# Heavy-chain and light-chain swaps at a helical face of dihydroneopterin aldolase

How does an antibody hold a surface that is greasy and charged at once? The target is dihydroneopterin aldolase from Rhodospirillales, an enzyme of folate biosynthesis. The site studied here is mostly helix. Leucines and alanines offer nonpolar surface, but Glu66, Lys69, Arg71 and Glu85 sit among them, so a binder has to cover the nonpolar patches without leaving charges poorly matched.

The binder is an antibody Fv, a heavy-chain and a light-chain variable domain, numbered sequentially along each chain. Every structure and every binding outcome below is predicted by computation; nothing has been measured.

Target sequence: MRIMDQKIILQRMVVDCQIGIHPHEKAGPQAITVDVTLGLSASLAAQNDDILTTVDYDQVWNGVHELVKARPYNLQETLCAAIAELCLALDNVDQVWVRTGKPDIYPDCESISYQLHALADAAAGS

Starting design: VH: EVKLVESGGGLVKPGGSLKLSCAASGFSSIIYSISWVRQTADKRLEWVASIDLSLITDYSGSVKGRFTISRDIARNILYLQMSSLRSEDTAMYYCARLMVYDPDDQHWGQGTLVTVSS VL: DVVVTQTPLSLPVSLGDQASISCRSSEVHLDIDGDSVLEWYLQKPGQSPKLLIYKASNRFPGVPDRFSGSGSGTDFTLKISRVEAEDLGVYYCFDNYYSSPKFGGGTKLEIK

Modelled complex:
Amino acid sequence: MRIMDQKIILQRMVVDCQIGIHPHEKAGPQAITVDVTLGLSASLAAQNDDILTTVDYDQVWNGVHELVKARPYNLQETLCAAIAELCLALDNVDQVWVRTGKPDIYPDCESISYQLHALADAAAGS
Amino acid sequence: EVKLVESGGGLVKPGGSLKLSCAASGFSSIIYSISWVRQTADKRLEWVASIDLSLITDYSGSVKGRFTISRDIARNILYLQMSSLRSEDTAMYYCARLMVYDPDDQHWGQGTLVTVSS
Amino acid sequence: DVVVTQTPLSLPVSLGDQASISCRSSEVHLDIDGDSVLEWYLQKPGQSPKLLIYKASNRFPGVPDRFSGSGSGTDFTLKISRVEAEDLGVYYCFDNYYSSPKFGGGTKLEIK
Repeated sequence: MRIMDQKIILQRMVVDCQIGIHPHEKAGPQAITVDVTLGLSASLAAQNDDILTTVDYDQVWNGVHELVKARPYNLQETLCAAIAELCLALDNVDQVWVRTGKPDIYPDCESISYQLHALADAAAGS
Repeated sequence: EVKLVESGGGLVKPGGSLKLSCAASGFSSIIYSISWVRQTADKRLEWVASIDLSLITDYSGSVKGRFTISRDIARNILYLQMSSLRSEDTAMYYCARLMVYDPDDQHWGQGTLVTVSS
Repeated sequence: DVVVTQTPLSLPVSLGDQASISCRSSEVHLDIDGDSVLEWYLQKPGQSPKLLIYKASNRFPGVPDRFSGSGSGTDFTLKISRVEAEDLGVYYCFDNYYSSPKFGGGTKLEIK
């Protein structure tokens, strides 16, 4: 067996975040959703069932919670970019997909979301 | 062991420039926000600048326009480019993690001395 | 700009005395959870500042319970119930607001 594509997915984290430019959004935090997909290095393989040979996704979960508590944000784009930088700083993460969503903006939309796809700088230039 | 190590301090003439560095090591997680804090000989503390993981920067009014904070997230290095230096910029410059929503994350370096003198 | 005013600038005491230090910030600053961002530090000679109190009233782990912080809004107080020799040094309050953190001017706690 040869593994060609490996991902770790943190699906639909619900966090409280002060985010947005409208007065009611600046008054306090709102619940948002965060989805993260980590694209792992093609050569990465777990060996001997050893945590040191894989990606520590607890750092992603902890980092998202710390980012949303650190400051208010105006734009989902800013928060998504910070989460992407967090993820790409991890060893063995070559790319990331980050999506944030505001589920309570419109009564007839499930959410208003921003999503980005980012590559590690070493992988981006080839 | 968690360490913050400042370097690049020294003697410089007024109007000169100097670049400080802070190397972080031993942290088990990424550093989300990091700051420069300075202390003058009279023991006054002044926050100088901060940069967060989204690369948003904030500066004290006393240095805004003269100093530039930057970071290399992958290498865990923080920089302070100081320009148009004045005698009142003479201080011990500390690199510090000042975030306290997890108080175990607070750390200060040992400092690097900057002296601005003719 | 935020102005943080700390009083007194010098506080001579005898060992065993109660000490009280005041801090006033020009603005009410809260974090995203609605907690105060006001902190207290002690700097002993030859050391970097060390955190004593965070969020106005929470003792940092390892800080003796003779230290207590109080206050809300713009007015804050650090109390030491019985001063010991190891408590001597310079105390700072710190308004740790994310975009404009500011230290108070310091209070030197010293023996009469």

The starting design has no reliably modelled placement on the target. Each mutant carries one swap and is compared with the parent, meaning the best design so far.

## Heavy-chain: glutamate in place of Ile30

True or false: with glutamate in place of Ile30, in CDR-H1, the mutant binds the target less tightly than the parent does.

Result: True; it is predicted to bind less tightly, and the parent keeps Ile30. Neither side chain has a trustworthy position in the models, so no contact explains the drop. The swap does trade a nonpolar side chain for a negatively charged one, which may suit a partly greasy surface poorly, but that is only an inference.

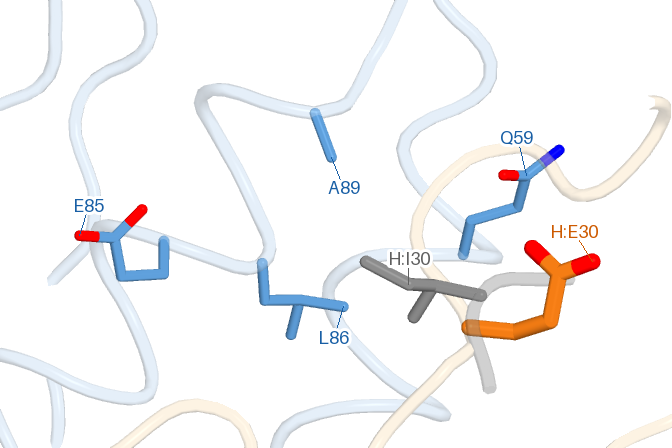
Glutamate in place of heavy-chain Ile30, near target Gln59, Glu85, Leu86 and Ala89, with the old side chain gray, the new one orange and the target's residues blue. Throughout, dashed lines are the polar contacts of just the one model drawn; a bond that most other predictions lack is treated as absent in the text.

## Heavy-chain: alanine in place of Ser54

In terms of binding, is the mutant with alanine in place of Ser54, in CDR-H2, an improvement or a regression?

Result: An improvement, by prediction, and Ala54 joins the parent. The serine has no dependable placement to compare with. The alanine is seen making only light contact with target Thr78 and Ala82. Losing a polar hydroxyl beside Ala82 may help, but contacts this slight don't really account for the gain.

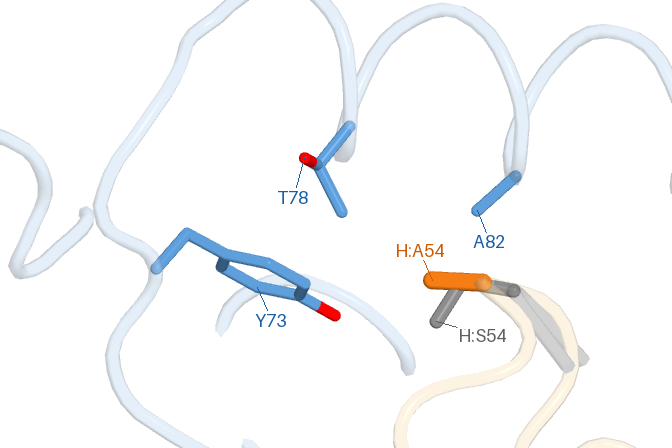
Alanine in place of heavy-chain Ser54, with target Tyr73, Thr78 and Ala82.

## Heavy-chain: lysine in place of Ser29

Does lysine in place of Ser29, in CDR-H1, weaken or strengthen the association of the binder with the target?

Result: It does neither, according to the prediction, and the parent keeps Ser29. The serine just grazes target Gln59, and so does the lysine. The new side chain is longer and positively charged, yet it finds no new partner. That probably explains why so large a chemical change matters so little here.

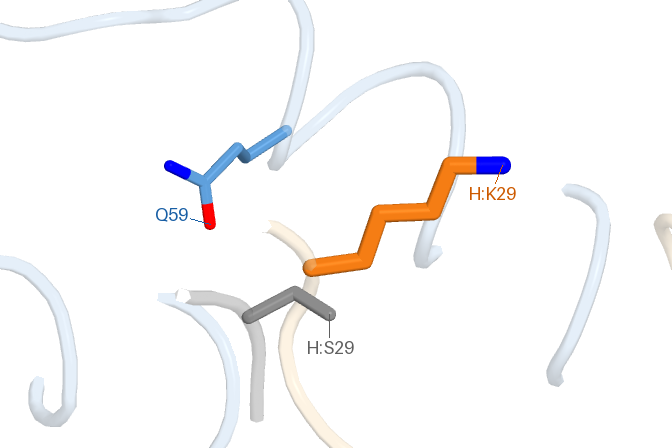
Lysine in place of heavy-chain Ser29, with target Gln59.

## Heavy-chain: glutamate in place of Asp52

True or false: the mutant with glutamate in place of Asp52, in CDR-H2, binds less tightly than the parent.

Result: True; weaker binding is predicted, and Asp52 stays. In the parent, Asp52 forms a salt bridge with target Arg71. Glutamate carries the same charge on a longer side chain, but it makes only faint contact with Ala70, Arg71 and Tyr73. Heavy-chain Tyr32 also loses its contact with Gly63. The backbone of Ala54 gains a hydrogen bond to Glu85, which evidently doesn't make up the difference. The likely reason is the lost salt bridge: the right charge at the wrong length.

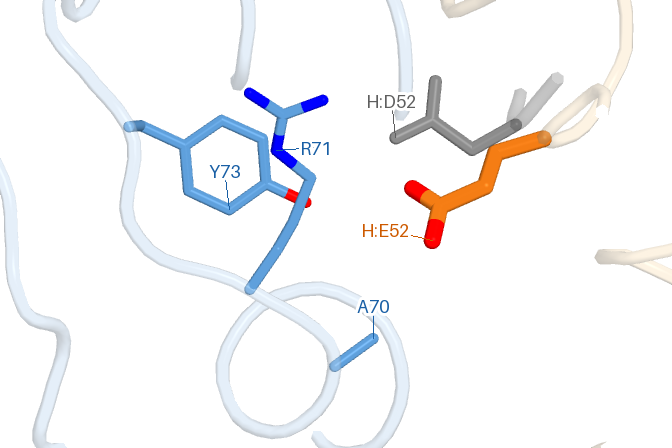
Glutamate in place of heavy-chain Asp52, with target Ala70, Arg71 and Tyr73.

## Heavy-chain: valine in place of Ser28

Is valine in place of Ser28, in CDR-H1, an improvement or a regression over the parent in terms of binding?

Result: A regression, and a large one in the prediction; Ser28 stays. In the parent, the backbone of Ser28 hydrogen-bonds to target Gln59. With valine, the model no longer places this residue with any confidence. Valine is nonpolar where serine is polar, which may be what disturbs the loop. Since the lost bond belongs to the backbone, though, the contacts don't show how the side chain undoes it.

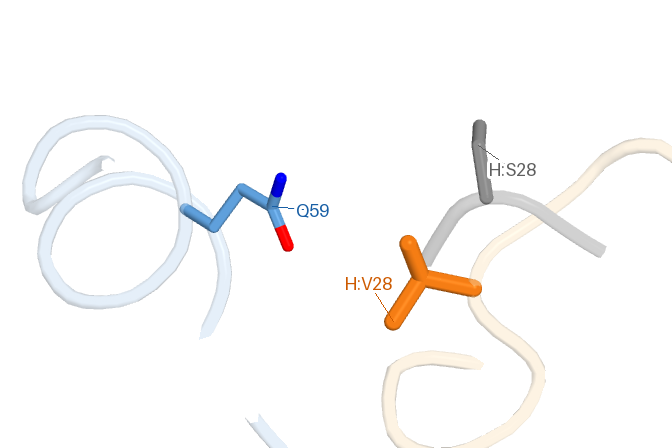
Valine in place of heavy-chain Ser28, with target Gln59.

## Light-chain: threonine in place of Ile32

Does threonine in place of light-chain Ile32, in CDR-L1, weaken or strengthen the binder's hold on the target?

Result: It weakens it, the prediction says, and the parent keeps the isoleucine. Ile32 rests against target Pro29 and Lys69. With threonine, that contact can no longer be modelled reliably. Threonine is smaller and more polar, so it probably offers less nonpolar surface to Pro29 and to the hydrocarbon part of the lysine.

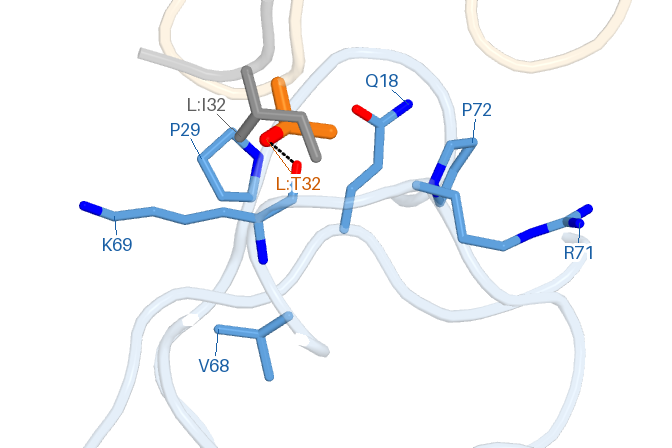
Threonine in place of light-chain Ile32, with target Gln18, Pro29, Val68, Lys69, Arg71 and Pro72.

## Heavy-chain: isoleucine in place of Tyr32

True or false: isoleucine in place of Tyr32, in CDR-H1, gives a mutant that binds less tightly than the parent.

Result: False; it is predicted to bind more tightly, and Ile32 joins the parent. Tyr32 lies against target Gly63 and Glu66. Isoleucine keeps the contact with Glu66 and exchanges Gly63 for Leu67. A plausible reason is that a nonpolar side chain without a hydroxyl is a better partner for leucine.

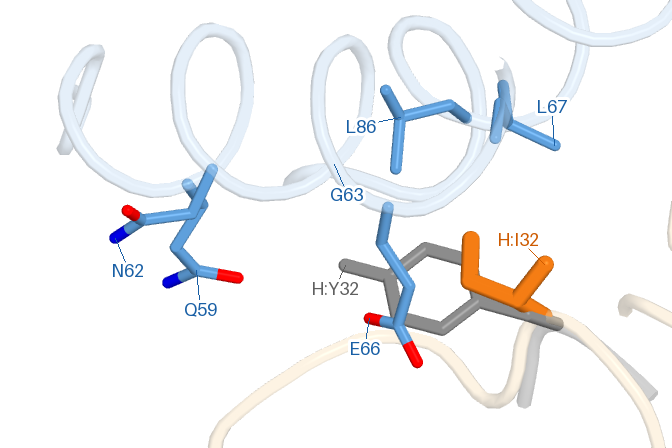
Isoleucine in place of heavy-chain Tyr32, with target Gln59, Asn62, Gly63, Glu66, Leu67 and Leu86.

## Heavy-chain: glycine in place of Leu53

In terms of binding, does glycine in place of Leu53, in CDR-H2, count as an improvement or a regression?

Result: A regression, by prediction, so Leu53 stays. The leucine nestles against target Leu67, Glu85 and Leu86; glycine only brushes Leu67 and Ala82. The whole pose shifts as well. CDR-H1 picks up new contacts with Gln59 and Asn62, while heavy-chain Ile32 loses Leu67 and heavy-chain Ile73 loses Glu85. The likeliest cause is the missing side chain, which leaves nonpolar target surface uncovered.

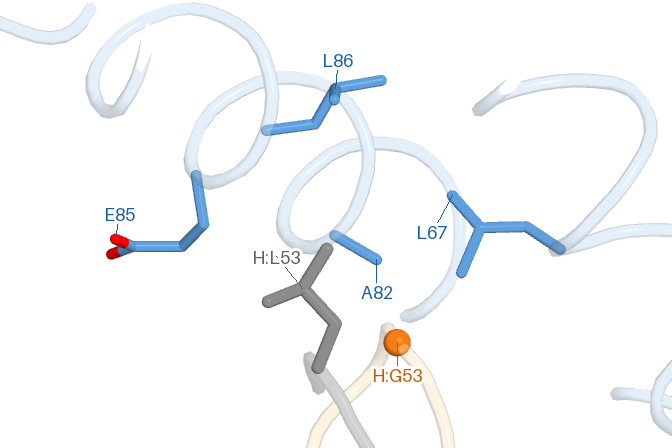
Glycine in place of heavy-chain Leu53, with target Leu67, Ala82, Glu85 and Leu86.

## Heavy-chain: histidine in place of Tyr101

Does histidine in place of Tyr101, in CDR-H3, weaken or strengthen the association with the target?

Result: It does neither; the two are predicted to be about equal, and Tyr101 stays. The tyrosine covers target Glu66 and Lys69, whereas the histidine holds no lasting contact. Elsewhere, heavy-chain Met99 gains a contact with Ala70. That may offset the loss, though the contacts alone can't settle it.

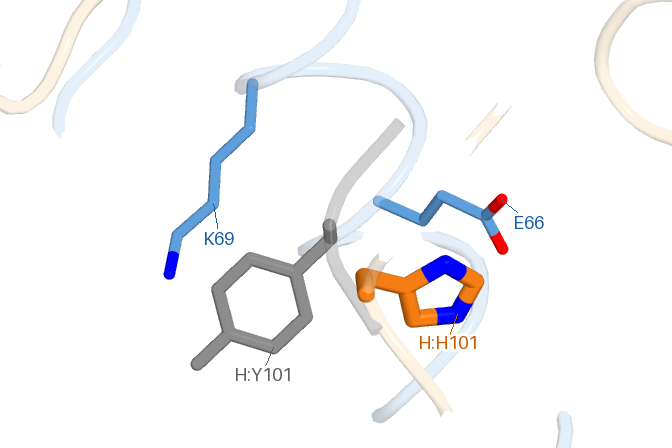
Histidine in place of heavy-chain Tyr101, with target Glu66 and Lys69.

## Heavy-chain: isoleucine in place of Asp52

True or false: the mutant with isoleucine in place of Asp52, in CDR-H2, binds less tightly than the parent.

Result: False; tighter binding is predicted, and Ile52 joins the parent. In the current parent, Asp52 merely skims target Arg71, without the salt bridge modelled earlier. Isoleucine lies firmly against that arginine. In CDR-H1, Ile30 gains contact with Leu90 and a backbone hydrogen bond to Gln59, and Ile32 gains Gly63. The nonpolar side chain probably pairs with the hydrocarbon stretch of the arginine, a steadier contact than the aspartate was making.

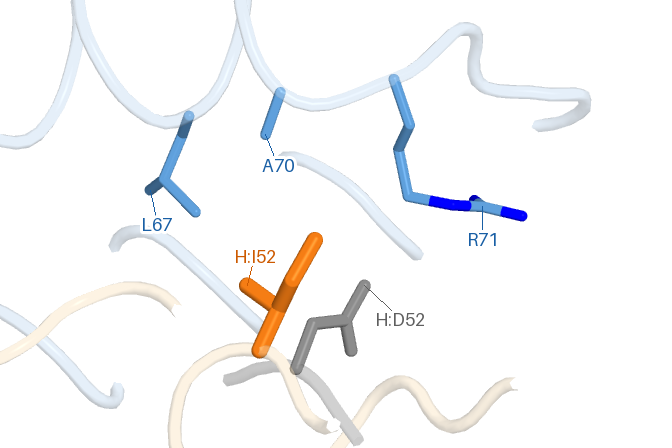
Isoleucine in place of heavy-chain Asp52, with target Leu67, Ala70 and Arg71.

## Light-chain: phenylalanine in place of Tyr98

Is phenylalanine in place of light-chain Tyr98, in CDR-L3, an improvement or a regression in binding?

Result: Neither; it is expected to perform on par, and Tyr98 stays. Both side chains sit against target Arg71 and Pro72. They differ by one hydroxyl, so the aromatic ring seems to do the work here.

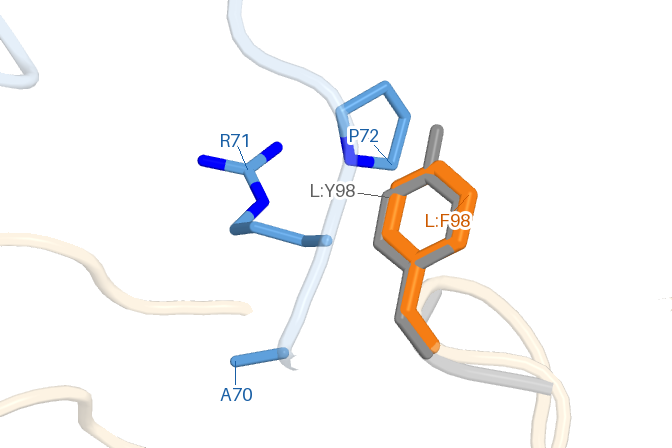
Phenylalanine in place of light-chain Tyr98, with target Ala70, Arg71 and Pro72.

## Heavy-chain: threonine in place of Ser28

Does threonine in place of Ser28, in CDR-H1, weaken or strengthen the binder's association with the target?

Result: It does neither in the prediction, and Ser28 stays. Serine and threonine alike make only passing contact with target Gln59. Threonine is close to valine in size but keeps a hydroxyl. Set beside the valine mutant, this suggests that polarity matters more than bulk at this position.

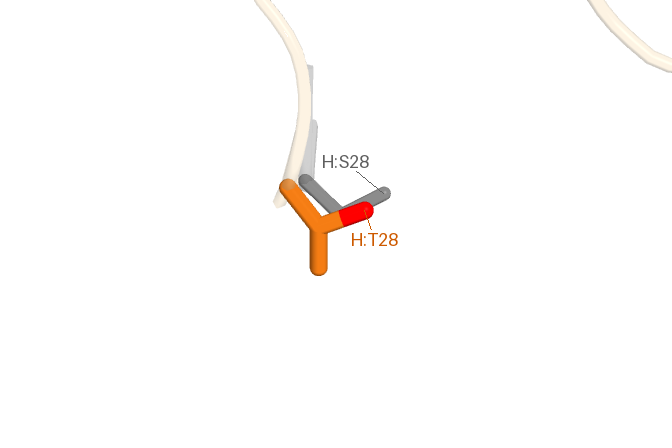
Threonine in place of heavy-chain Ser28, where no target residue is close enough to be drawn.

## Heavy-chain: aspartate in place of Ala54

True or false: aspartate in place of Ala54, in CDR-H2, makes a mutant that binds less tightly than the parent.

Result: False; binding is predicted to be roughly equal, and Ala54 stays. The backbone of Ala54 hydrogen-bonds to target Glu85. Aspartate instead brings its negative charge near that glutamate's, which should be unfavorable. Heavy-chain Leu55 gains contact with the same glutamate, however, and this may balance the cost.

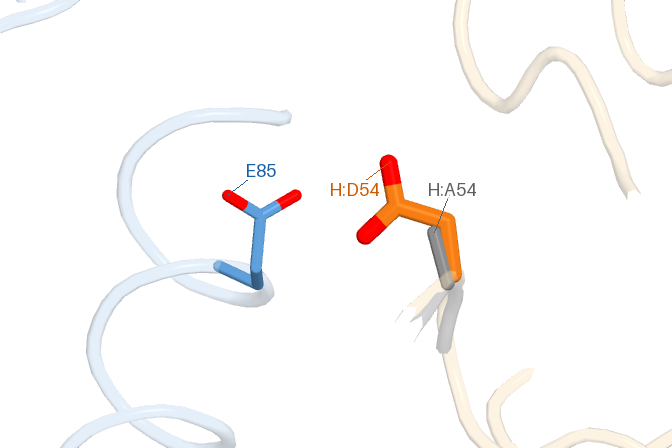
Aspartate in place of heavy-chain Ala54, with target Glu85.

## Heavy-chain: tyrosine in place of Leu53

In terms of binding, is tyrosine in place of Leu53, in CDR-H2, an improvement or a regression?

Result: A regression, predicted to be large, so Leu53 stays. The leucine contacts target Leu67, Ala82, Glu85 and Leu86, and tyrosine keeps all of these but Ala82. The neighboring Ile30 loses its backbone hydrogen bond to Gln59 and its contact with Leu86. Tyrosine is bulkier and more polar than leucine, and probably fits this spot at the expense of its neighbor.

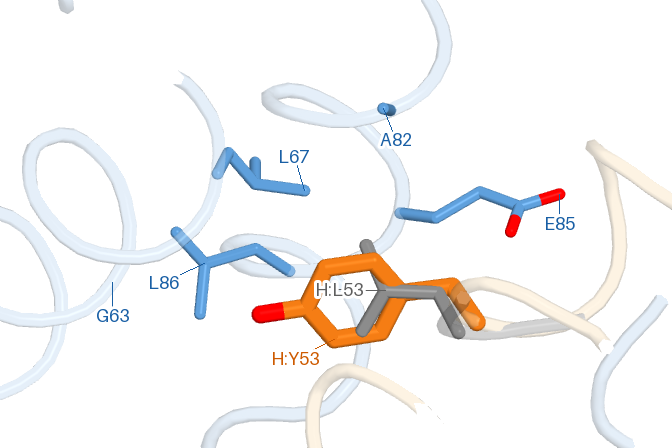
Tyrosine in place of heavy-chain Leu53, with target Gly63, Leu67, Ala82, Glu85 and Leu86.

## Heavy-chain: glycine in place of Asp58

Does glycine in place of Asp58, in CDR-H2, weaken or strengthen the binder's grip on the target?

Result: It does neither, as far as the prediction can tell, and Asp58 stays. The aspartate has only a marginal contact with target Arg71, and glycine has none. Heavy-chain Tyr101 also loses its contact with Lys69, with no visible penalty. Asp58 probably contributes little to begin with.

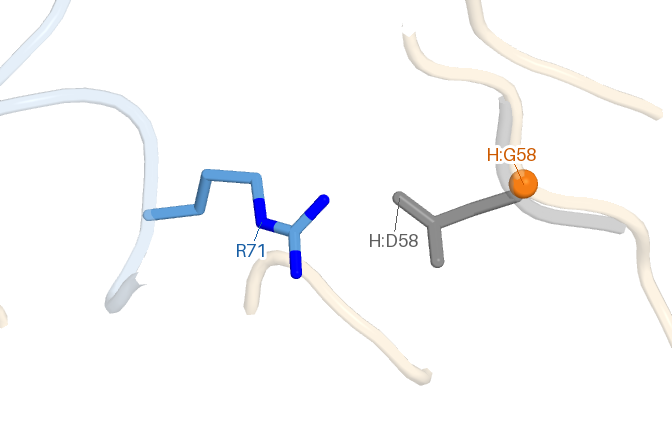
Glycine in place of heavy-chain Asp58, with target Arg71.

## The best design overall

Which design comes out ahead? It is the parent with three heavy-chain swaps: alanine in place of Ser54, isoleucine in place of Tyr32 and isoleucine in place of Asp52. It is predicted to bind far better than the starting design, and its interface is now modelled with confidence.

Final design: VH: EVKLVESGGGLVKPGGSLKLSCAASGFSSIIISISWVRQTADKRLEWVASIILALITDYSGSVKGRFTISRDIARNILYLQMSSLRSEDTAMYYCARLMVYDPDDQHWGQGTLVTVSS VL: DVVVTQTPLSLPVSLGDQASISCRSSEVHLDIDGDSVLEWYLQKPGQSPKLLIYKASNRFPGVPDRFSGSGSGTDFTLKISRVEAEDLGVYYCFDNYYSSPKFGGGTKLEIK

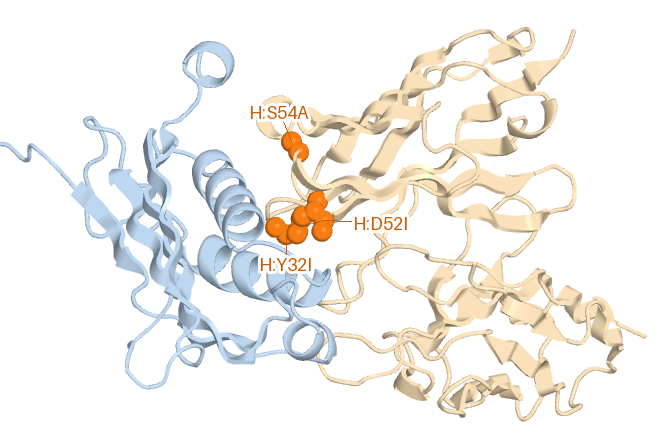
The whole final complex, with the target pale blue, the binder pale orange and the side chains that differ from the start shown as orange spheres.

## What this target wants from a binder

Which positions carry the interface? The predictions favor a nonpolar heavy-chain core. Leu53 sits against Leu67, Ala82, Glu85 and Leu86, and its size matters: glycine is predicted to be worse and tyrosine far worse. Ile32 is favored over tyrosine beside Gly63, Glu66 and Leu67. Ile30 reaches Leu86, Ala89 and Leu90, and glutamate there is disfavored, though that comparison lacked a reliable pose.

What suits Arg71? Isoleucine at heavy-chain position 52 is favored over aspartate, and aspartate over glutamate, though the two comparisons use different parents. On the light chain, an aromatic side chain at position 98 serves, with or without its hydroxyl. Isoleucine at light-chain position 32 is favored over threonine, beside Pro29 and Lys69.

Where is there freedom? Heavy-chain position 28 accepts serine or threonine but not valine. At position 54, alanine is favored over serine, yet aspartate matches alanine, so no simple rule about charge holds there. The single swaps tried at heavy-chain positions 29, 58 and 101 change little.

What should be avoided? The predictions speak against shrinking or enlarging Leu53, putting a nonpolar side chain at position 28, and trusting a charge to find its partner merely because one is nearby. Light-chain Asp33 does form a modelled salt bridge with Lys69, but no swap tests its worth.